Reshaping a nanobody against Peptidase S24

Lysine, glutamine and glutamate side chains are flexible and comfortable in water, so a binder gains little by merely touching them. This site on Peptidase S24 from Tenacibaculum mixes such residues with a tyrosine on a helix, flanked by loops. The chemical problem is to cover the nonpolar parts while giving every buried polar group a partner.

Target sequence: MGATERVLQFIKYKGVTKYKFCKELGFSNKFLDNSSNMGTDKACKILRYYSEINPGWLLTGEGEMLKNSVILEAPSVKEAIDYKEKYYKALENNQDLNKDNRLLYKENISLRSEIDNLQKVLLDNNLGTNDMNRSVG

Starting nanobody: QVQLQESGGGLVQPGGSLRLSCAASGSISSINIMGWYRQVPGKERELVATILSNGNTNFADSARGRFTISRGNAKNTVYLQMNNLKPEDTAVYYCWSLSSYRPDEETWGQGTQVTVSS

Here is the predicted structure of the unmutated complex.
């Protein structure tokens, strides 16, 4: 997920339309539609306008969407870094699993269609079981 | 994929209260933001409230101070407590969620009717 997609997440949280967001910041109406990477000048403008956004989250995807308290003690900082690394690994694993699920879903549909075709061939050649119609109430 | 099921709508007198519930199922680990929208016939859906996984909340001006939003402990259930209801709150209320992995992938519930009438 890129920085532009994270901005979309934030404005959905705030209830601000894409149109209103782009108009207030002087961006193209299509800035959020088919966005790739965001330029530094636009990121700075967003962060100045919406000061509650965590800049690290916007730019890197790490951390929380909104600003959090700074961890001041070394053990707490180490624990926060460990949680971030686990979160990122979990996100990558989840993304890979979602991709695999989509591929398996497509394969499942294809295999079901193949089974239906083979069942039709068997029925046409009288190799399957007889159709016994039930009364439908 | 994510499925959302609302409950708790109904008819209530002005000044009354309702609590809406929304249960998420399916790929619920992908949900970052949940919330409620409402729609009056002939108008576009409008935001009522949103809640982040960390508990941060946001409210439309019309709801602020009267409504509260919360998540269940497992983060797969969202509640909208609506207090001091007014006739202008009459609408179909939709549970809504946004994926953290597919940023344009929104999921909507089927909607639950809230009617505020004397």
């Amino acid at each position: 997920m890129g920085a532009t997609e994270r901005v979309l997440q934030f404005i959905k949280y705030k209830g601000v339309t894409k149109y209103k967001f782009c108009k207030e910041l002087g961006f193209s109406n299509k800035f959020l539609d088919n966005s790739s990477n965001m330029g530094t000048d636009k990121a700075c403008k967003i962060l100045r306008y919406y000061s509650e956004i965590n800049p690290g989250w916007l730019l890197t995807g790490e951390g929380e969407m909104l600003k959090n308290s700074v961890i001041l003690e070394a053990p707490s900082v180490k624990e926060a870094i460990d949680y971030k690394e686990k979160y990122y690994k979990a996100l990558e694993n989840n993304q890979d699993l979602n991709k695999d699920n989509r591929l398996l879903y497509k394969e499942n549909i294809s295999l079901r269609s193949e089974i239906d075709n083979l069942q039709k061939v068997l029925l046409d050649n009288n190799l399957g079981t007889n159709d016994m119609n039930r009364s439908v109430g | 994929q994510v499925q959302l099921q609302e409950s708790g709508g109904g008819l209530v007198q002005p000044g009354g209260s309702l609590r809406l519930s929304c249960a998420a199922s399916g790929s619920i680990s992908s949900i970052n933001i949940m919330g409620w929208y409402r729609q009056v016939p002939g108008k576009e859906r409008e935001l009522v409230a949103t809640i982040l996984s960390n508990g941060n909340t946001n409210f439309a001006d019309s709801a602020r101070g009267r409504f509260t939003i919360s998540r269940g402990n497992a983060k797969n259930t969202v509640y909208l407590q609506m207090n001091n209801l007014k006739p202008e709150d009459t609408a179909v209320y939709y549970c809504w969620s946004l994926s953290s992995y597919r940023p344009d992938e929104e999921t909507w519930g089927q909607g639950t009717q809230v009617t505020v009438s004397s």

All complexes here are modeled, and every binding outcome is a prediction drawn from them, not a measurement. Residues are numbered sequentially along each chain, not by an antibody scheme. Each round is compared with the baseline, the best design so far.

Round 1 makes N54A and T57F in CDR2, and computed binding goes up. Asn54 only grazed target Glu64, whereas in a shifted pose Ala54 forms a backbone-to-backbone hydrogen bond with target Ile71. Phe57 keeps threonine's backbone bond to target Tyr13, although binder Asn58 loses its own. The smaller alanine may let the backbones approach, but neither edit is tested alone. Both enter the baseline.

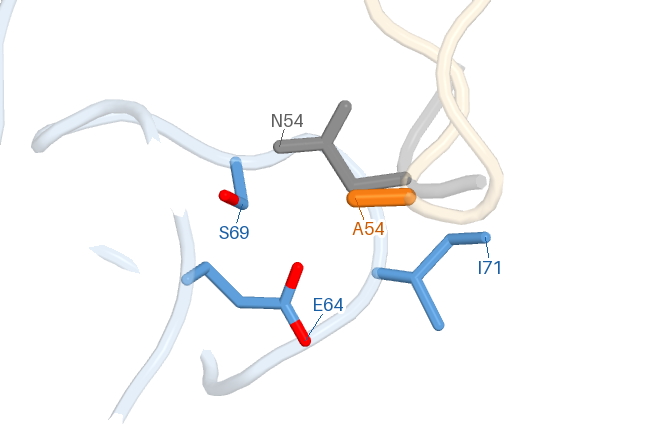
N54A near target Glu64, Ser69 and Ile71, with the old side chain gray, the new one orange and target residues blue. Each close-up shows one of several predicted models, with close polar atoms joined by dashes; some don't hold up in repeat predictions, and the text doesn't count them.

Round 2 pairs L52P in CDR2 with Y101M in CDR3, and the predicted effect is strongly negative. Leu52 lay against target Tyr13, Met65 and Leu66, while Tyr101 scarcely reached target Met1. The variant cannot be placed reliably. Proline shortens the side chain and constrains the backbone, so it is the likelier cause.

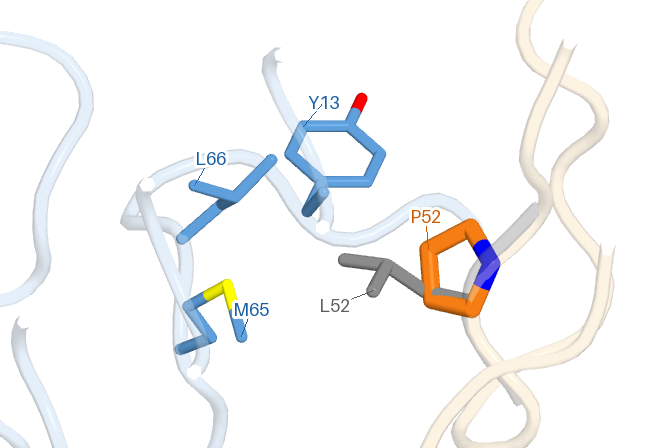
L52P beside target Tyr13, Met65 and Leu66.

With I33F in CDR1 and N58V in CDR2, round 3 is far inferior by the score. Ile33 rested on target Gln9 and Tyr13. Asn58 touched target Tyr13 and Lys14 and hydrogen-bonded to the Lys14 backbone, which a valine side chain cannot do. Phenylalanine may also crowd the helix, but no dependable complex emerges to show it.

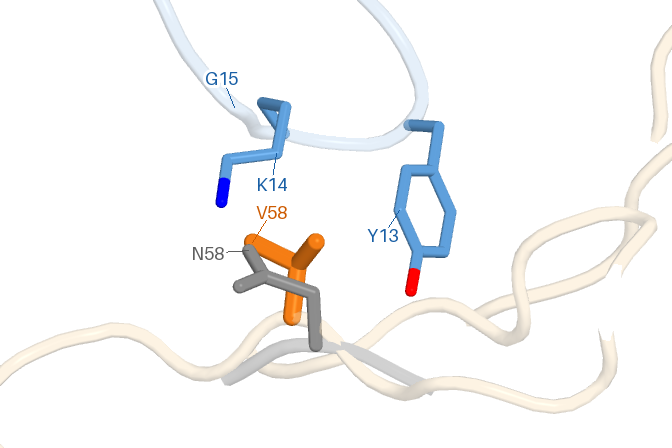
N58V beside target Tyr13, Lys14 and Gly15.

Round 4 introduces D104R and E106D in CDR3, and the predicted effect is positive. Asp104 had no stable partner, but Arg104 lies against target Leu8, Asp33 and Asn34 and hydrogen-bonds to the backbone of Leu32, Asp33 and Asn34. Arginine's reach and multiple donors plausibly suit this loop's carbonyls. Asp106 preserves glutamate's salt bridge with target Lys12. The backbone bond to target Gln9 passes from binder Ser99 to Ser100, and binder Pro103 gains one to Lys12. Both edits are kept.

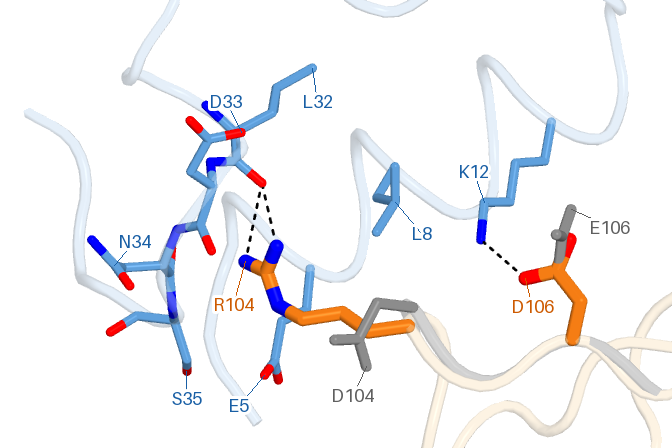
D104R and E106D with target Leu8, Lys12, Leu32, Asp33 and Asn34.

Round 5 tries N32Q in CDR1 and T50L in CDR2, and computed binding falls sharply. Asn32 hydrogen-bonded to target Gln9 in the starting model, and Thr50 both touches target Tyr13 and bonds to its backbone. Leucine removes the hydroxyl and glutamine lengthens the amide's reach. Either could matter, and the variant's position is too uncertain to say which.

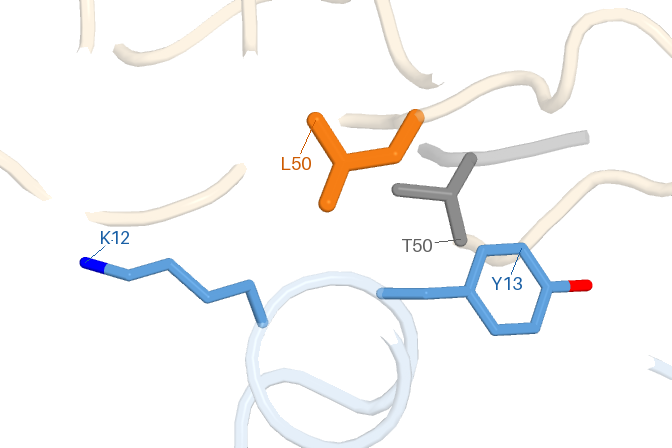
T50L beside target Lys12 and Tyr13.

Round 6 combines L52P with G55R, also in CDR2, and the result is far inferior by the score. Gly55 only brushed target Val70, yet arginine there could restrict the turn, while proline again replaces the leucine covering target Tyr13, Met65 and Leu66. No trustworthy arrangement is found.

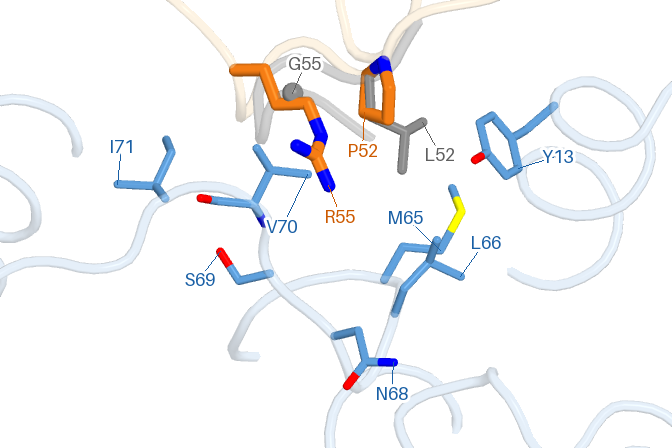
L52P and G55R with target Tyr13, Met65, Leu66 and Val70.

After L52W and S53N in round 7, computed binding goes down. The pose shifts, and Trp52 retains target Tyr13 and Met65, adds target Trp57 and hydrogen-bonds to Glu64, but gives up Leu66. Asn53 lacks serine's faint contact with target Ile71, and binder Ser100 loses its bond to Gln9. The large ring may win its new contacts at the expense of the overall fit.

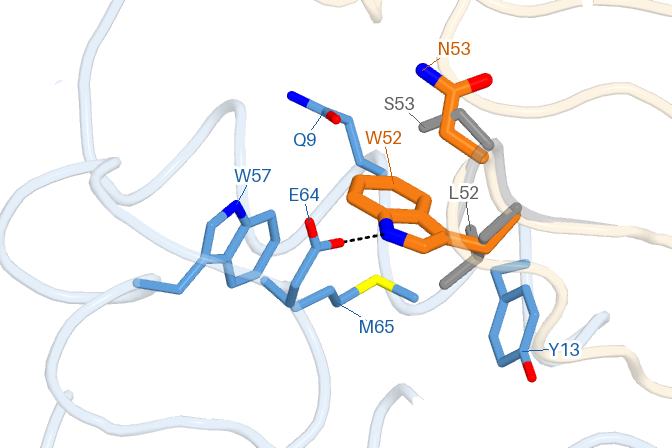
L52W and S53N with target Tyr13, Trp57, Glu64 and Met65.

Round 8 brings G26Y in CDR1 and L98K in CDR3, with a strongly negative predicted effect. Gly26 had no lasting contact, whereas Leu98 sat against target Gln9 and Lys12. The model settles on no convincing complex. Placing a positive charge beside Lys12 is a plausible cause, though losing glycine's flexibility could contribute.

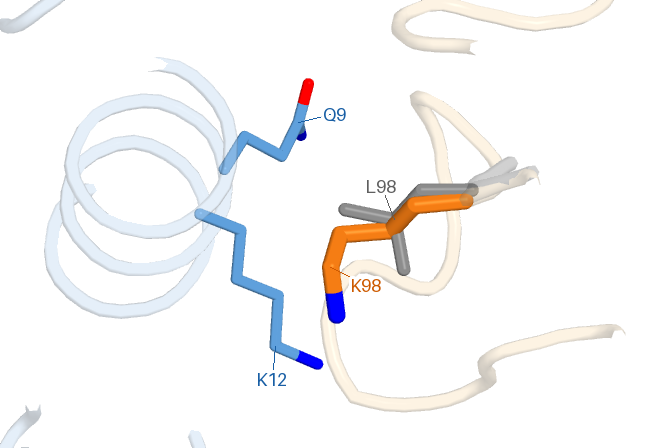
L98K beside target Gln9 and Lys12.

In round 9, S27Y in CDR1 accompanies L52P, and computed binding drops steeply. Ser27 had no regular target partner, and again the variant has no reliable placement. The same result with different companion edits points to the proline at 52.

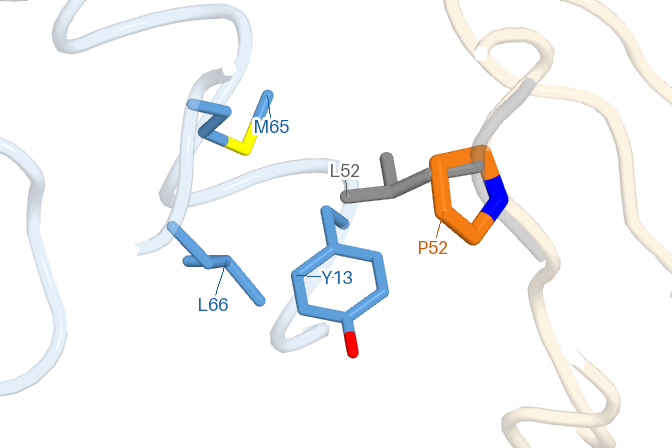
L52P with target Tyr13, Met65 and Leu66.

Round 10 makes I28V and S30R in CDR1, and the predicted effect is neutral. Neither original residue engaged the target consistently. Val28 stays clear and Arg30 just reaches target Asp100, so a nearby opposite charge seems insufficient by itself. The baseline stands.

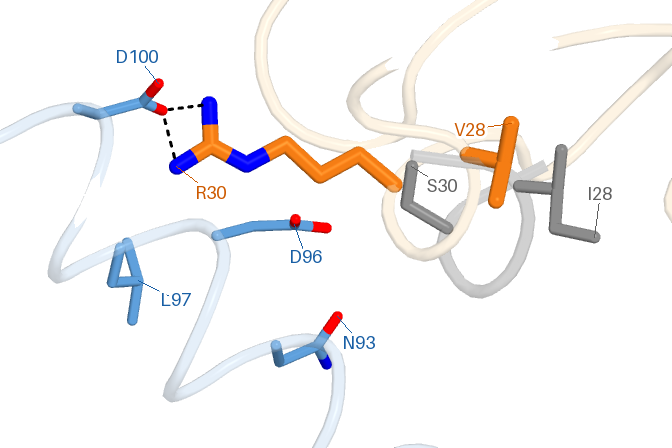
S30R and I28V with target Asn93, Asp96, Leu97 and Asp100.

Round 11, with A54N, P103V and R104T, is far inferior by the score. In a shifted pose, Asn54 hydrogen-bonds to target Glu64, where alanine had only light contacts. Val103 touches target Glu5, Leu8 and Gln9 but lacks proline's Met1 contact and backbone bond to Lys12, and the Gln9 bond reverts to binder Ser99. Thr104 holds none of arginine's contacts, probably because it is too short, which may be the largest loss.

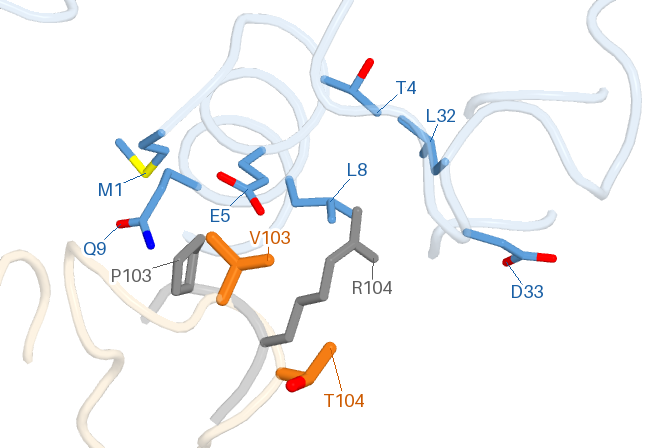
R104T and P103V with target Glu5, Leu8, Gln9, Leu32 and Asp33.

Round 12 applies S53N in CDR2 with S99D and Y101F in CDR3, and the variant is superior by the score. Asn53 skims target Ile71 as serine did, Asp99 is as unengaged as Ser99, and Phe101 makes a marginal contact with target Met1 that tyrosine lacked in the baseline. These contacts do not explain the gain. All three edits carry forward, and the tolerated Asn53 makes tryptophan the likelier problem in round 7.

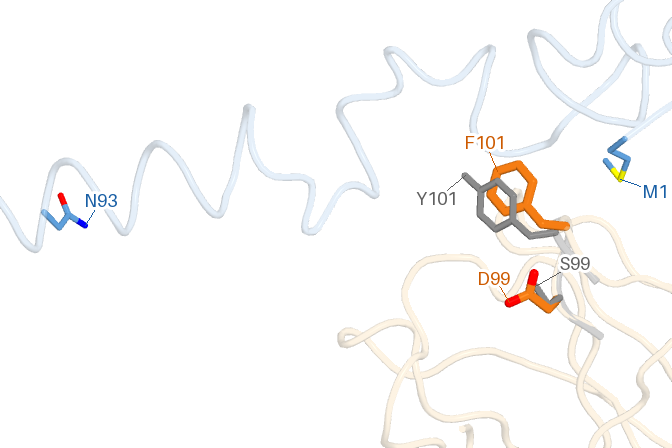
Y101F and S99D with target Met1 and Asn93.

For G55F and S100F in round 13, the predicted effect is strongly negative. The pose moves, and Phe55 loses glycine's slight contacts with target Val70 and Ile71. Phe100 reaches target Met1 but lacks serine's backbone bond to Gln9, and binder Ile33 also leaves Gln9. The added bulk may displace the loops from the helix.

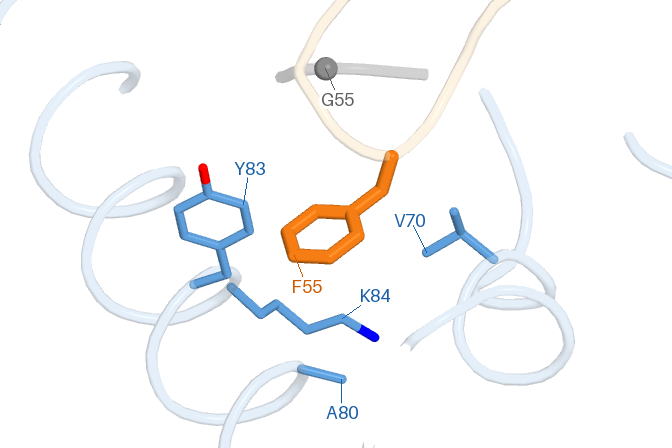
G55F with target Val70, Ala80, Tyr83 and Lys84.

Round 14 combines T50I, S100N and R104P, and computed binding goes down heavily. Isoleucine lacks the hydroxyl that Thr50 offers the target Tyr13 backbone, and asparagine may disturb Ser100's bond to target Gln9. Proline cannot replace Arg104, which in this baseline forms a salt bridge with target Glu5 and bonds to the Leu32 and Asn34 backbone. With no credible complex, the causes cannot be separated.

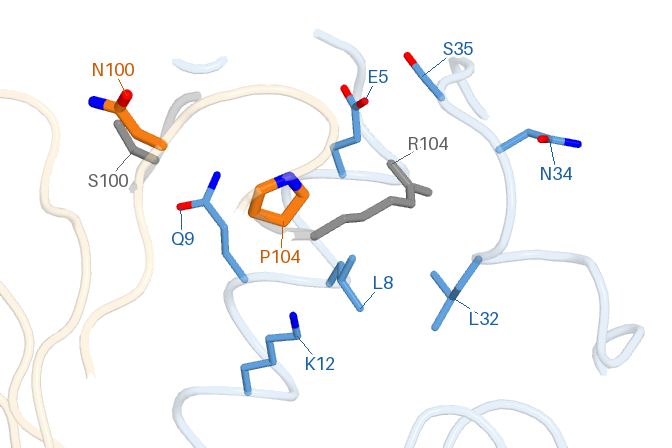
R104P and S100N with target Glu5, Gln9, Leu32 and Asn34.

Round 15 makes L52I and P103A, and the design is far inferior by the score. Ile52 keeps target Tyr13 and Met65 but misses Leu66. Ala103 keeps target Glu5, Gln9 and the backbone bond to Lys12, but loses Met1 and Leu8. Both edits shed nonpolar contacts, suggesting that exact shape matters even in modest substitutions.

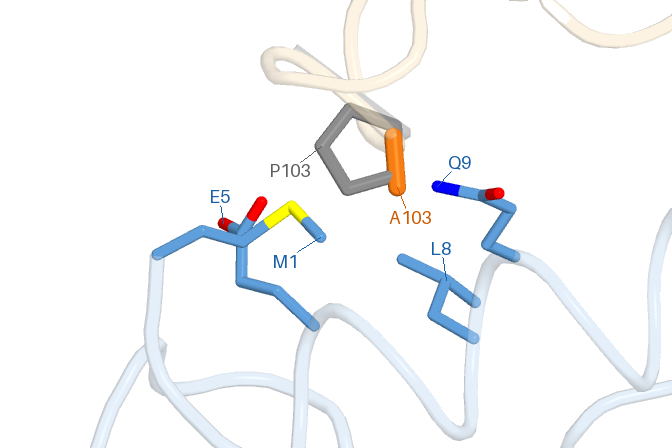
P103A beside target Met1, Glu5, Leu8 and Gln9.

The best design is the round 12 baseline, carrying S53N, N54A, T57F, S99D, Y101F, D104R and E106D. It is far superior to the start by the score, although its predicted interface is only moderately confident.

Final nanobody: QVQLQESGGGLVQPGGSLRLSCAASGSISSINIMGWYRQVPGKERELVATILNAGNFNFADSARGRFTISRGNAKNTVYLQMNNLKPEDTAVYYCWSLDSFRPREDTWGQGTQVTVSS

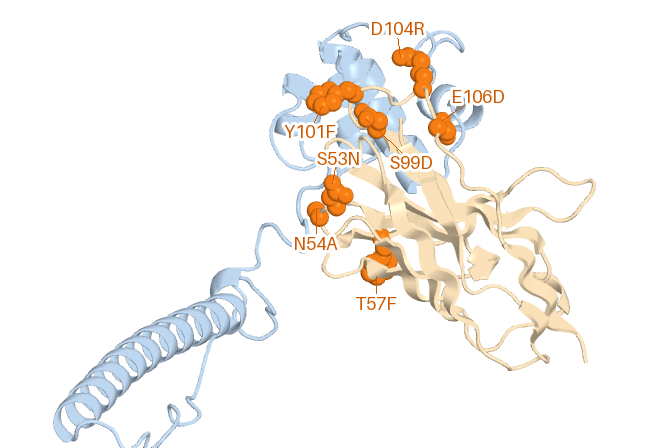
The final complex, with the target pale blue, the binder pale orange and side chains that differ from the start as orange spheres.

The predictions favor a binder that covers the target's helix from Glu5 to Lys14 and reaches the loops on either side. Around target Tyr13, they favor Ile33, the small hydroxyl-bearing Thr50, the amide of Asn58, and Leu52, the only residue tried at that position that is seen to span Tyr13, Met65 and Leu66. Target Lys12 suits nonpolar neighbors, Trp96 and Leu98, with an acid at binder position 106. Pro103 supplies compact packing on the helix, and Arg104 the length and charge to reach target Glu5 and the Leu32 to Asn34 backbone. Small residues at binder positions 54, 55 and 100 appear to suit close approach to the target.

The predictions disfavor proline at 52 most consistently. They also argue against reshaping that leucine, putting a purely nonpolar residue at 50 or 58, placing a positive charge at 98, or shortening 103 and 104. Because the edits always came in groups, each of these preferences remains an inference.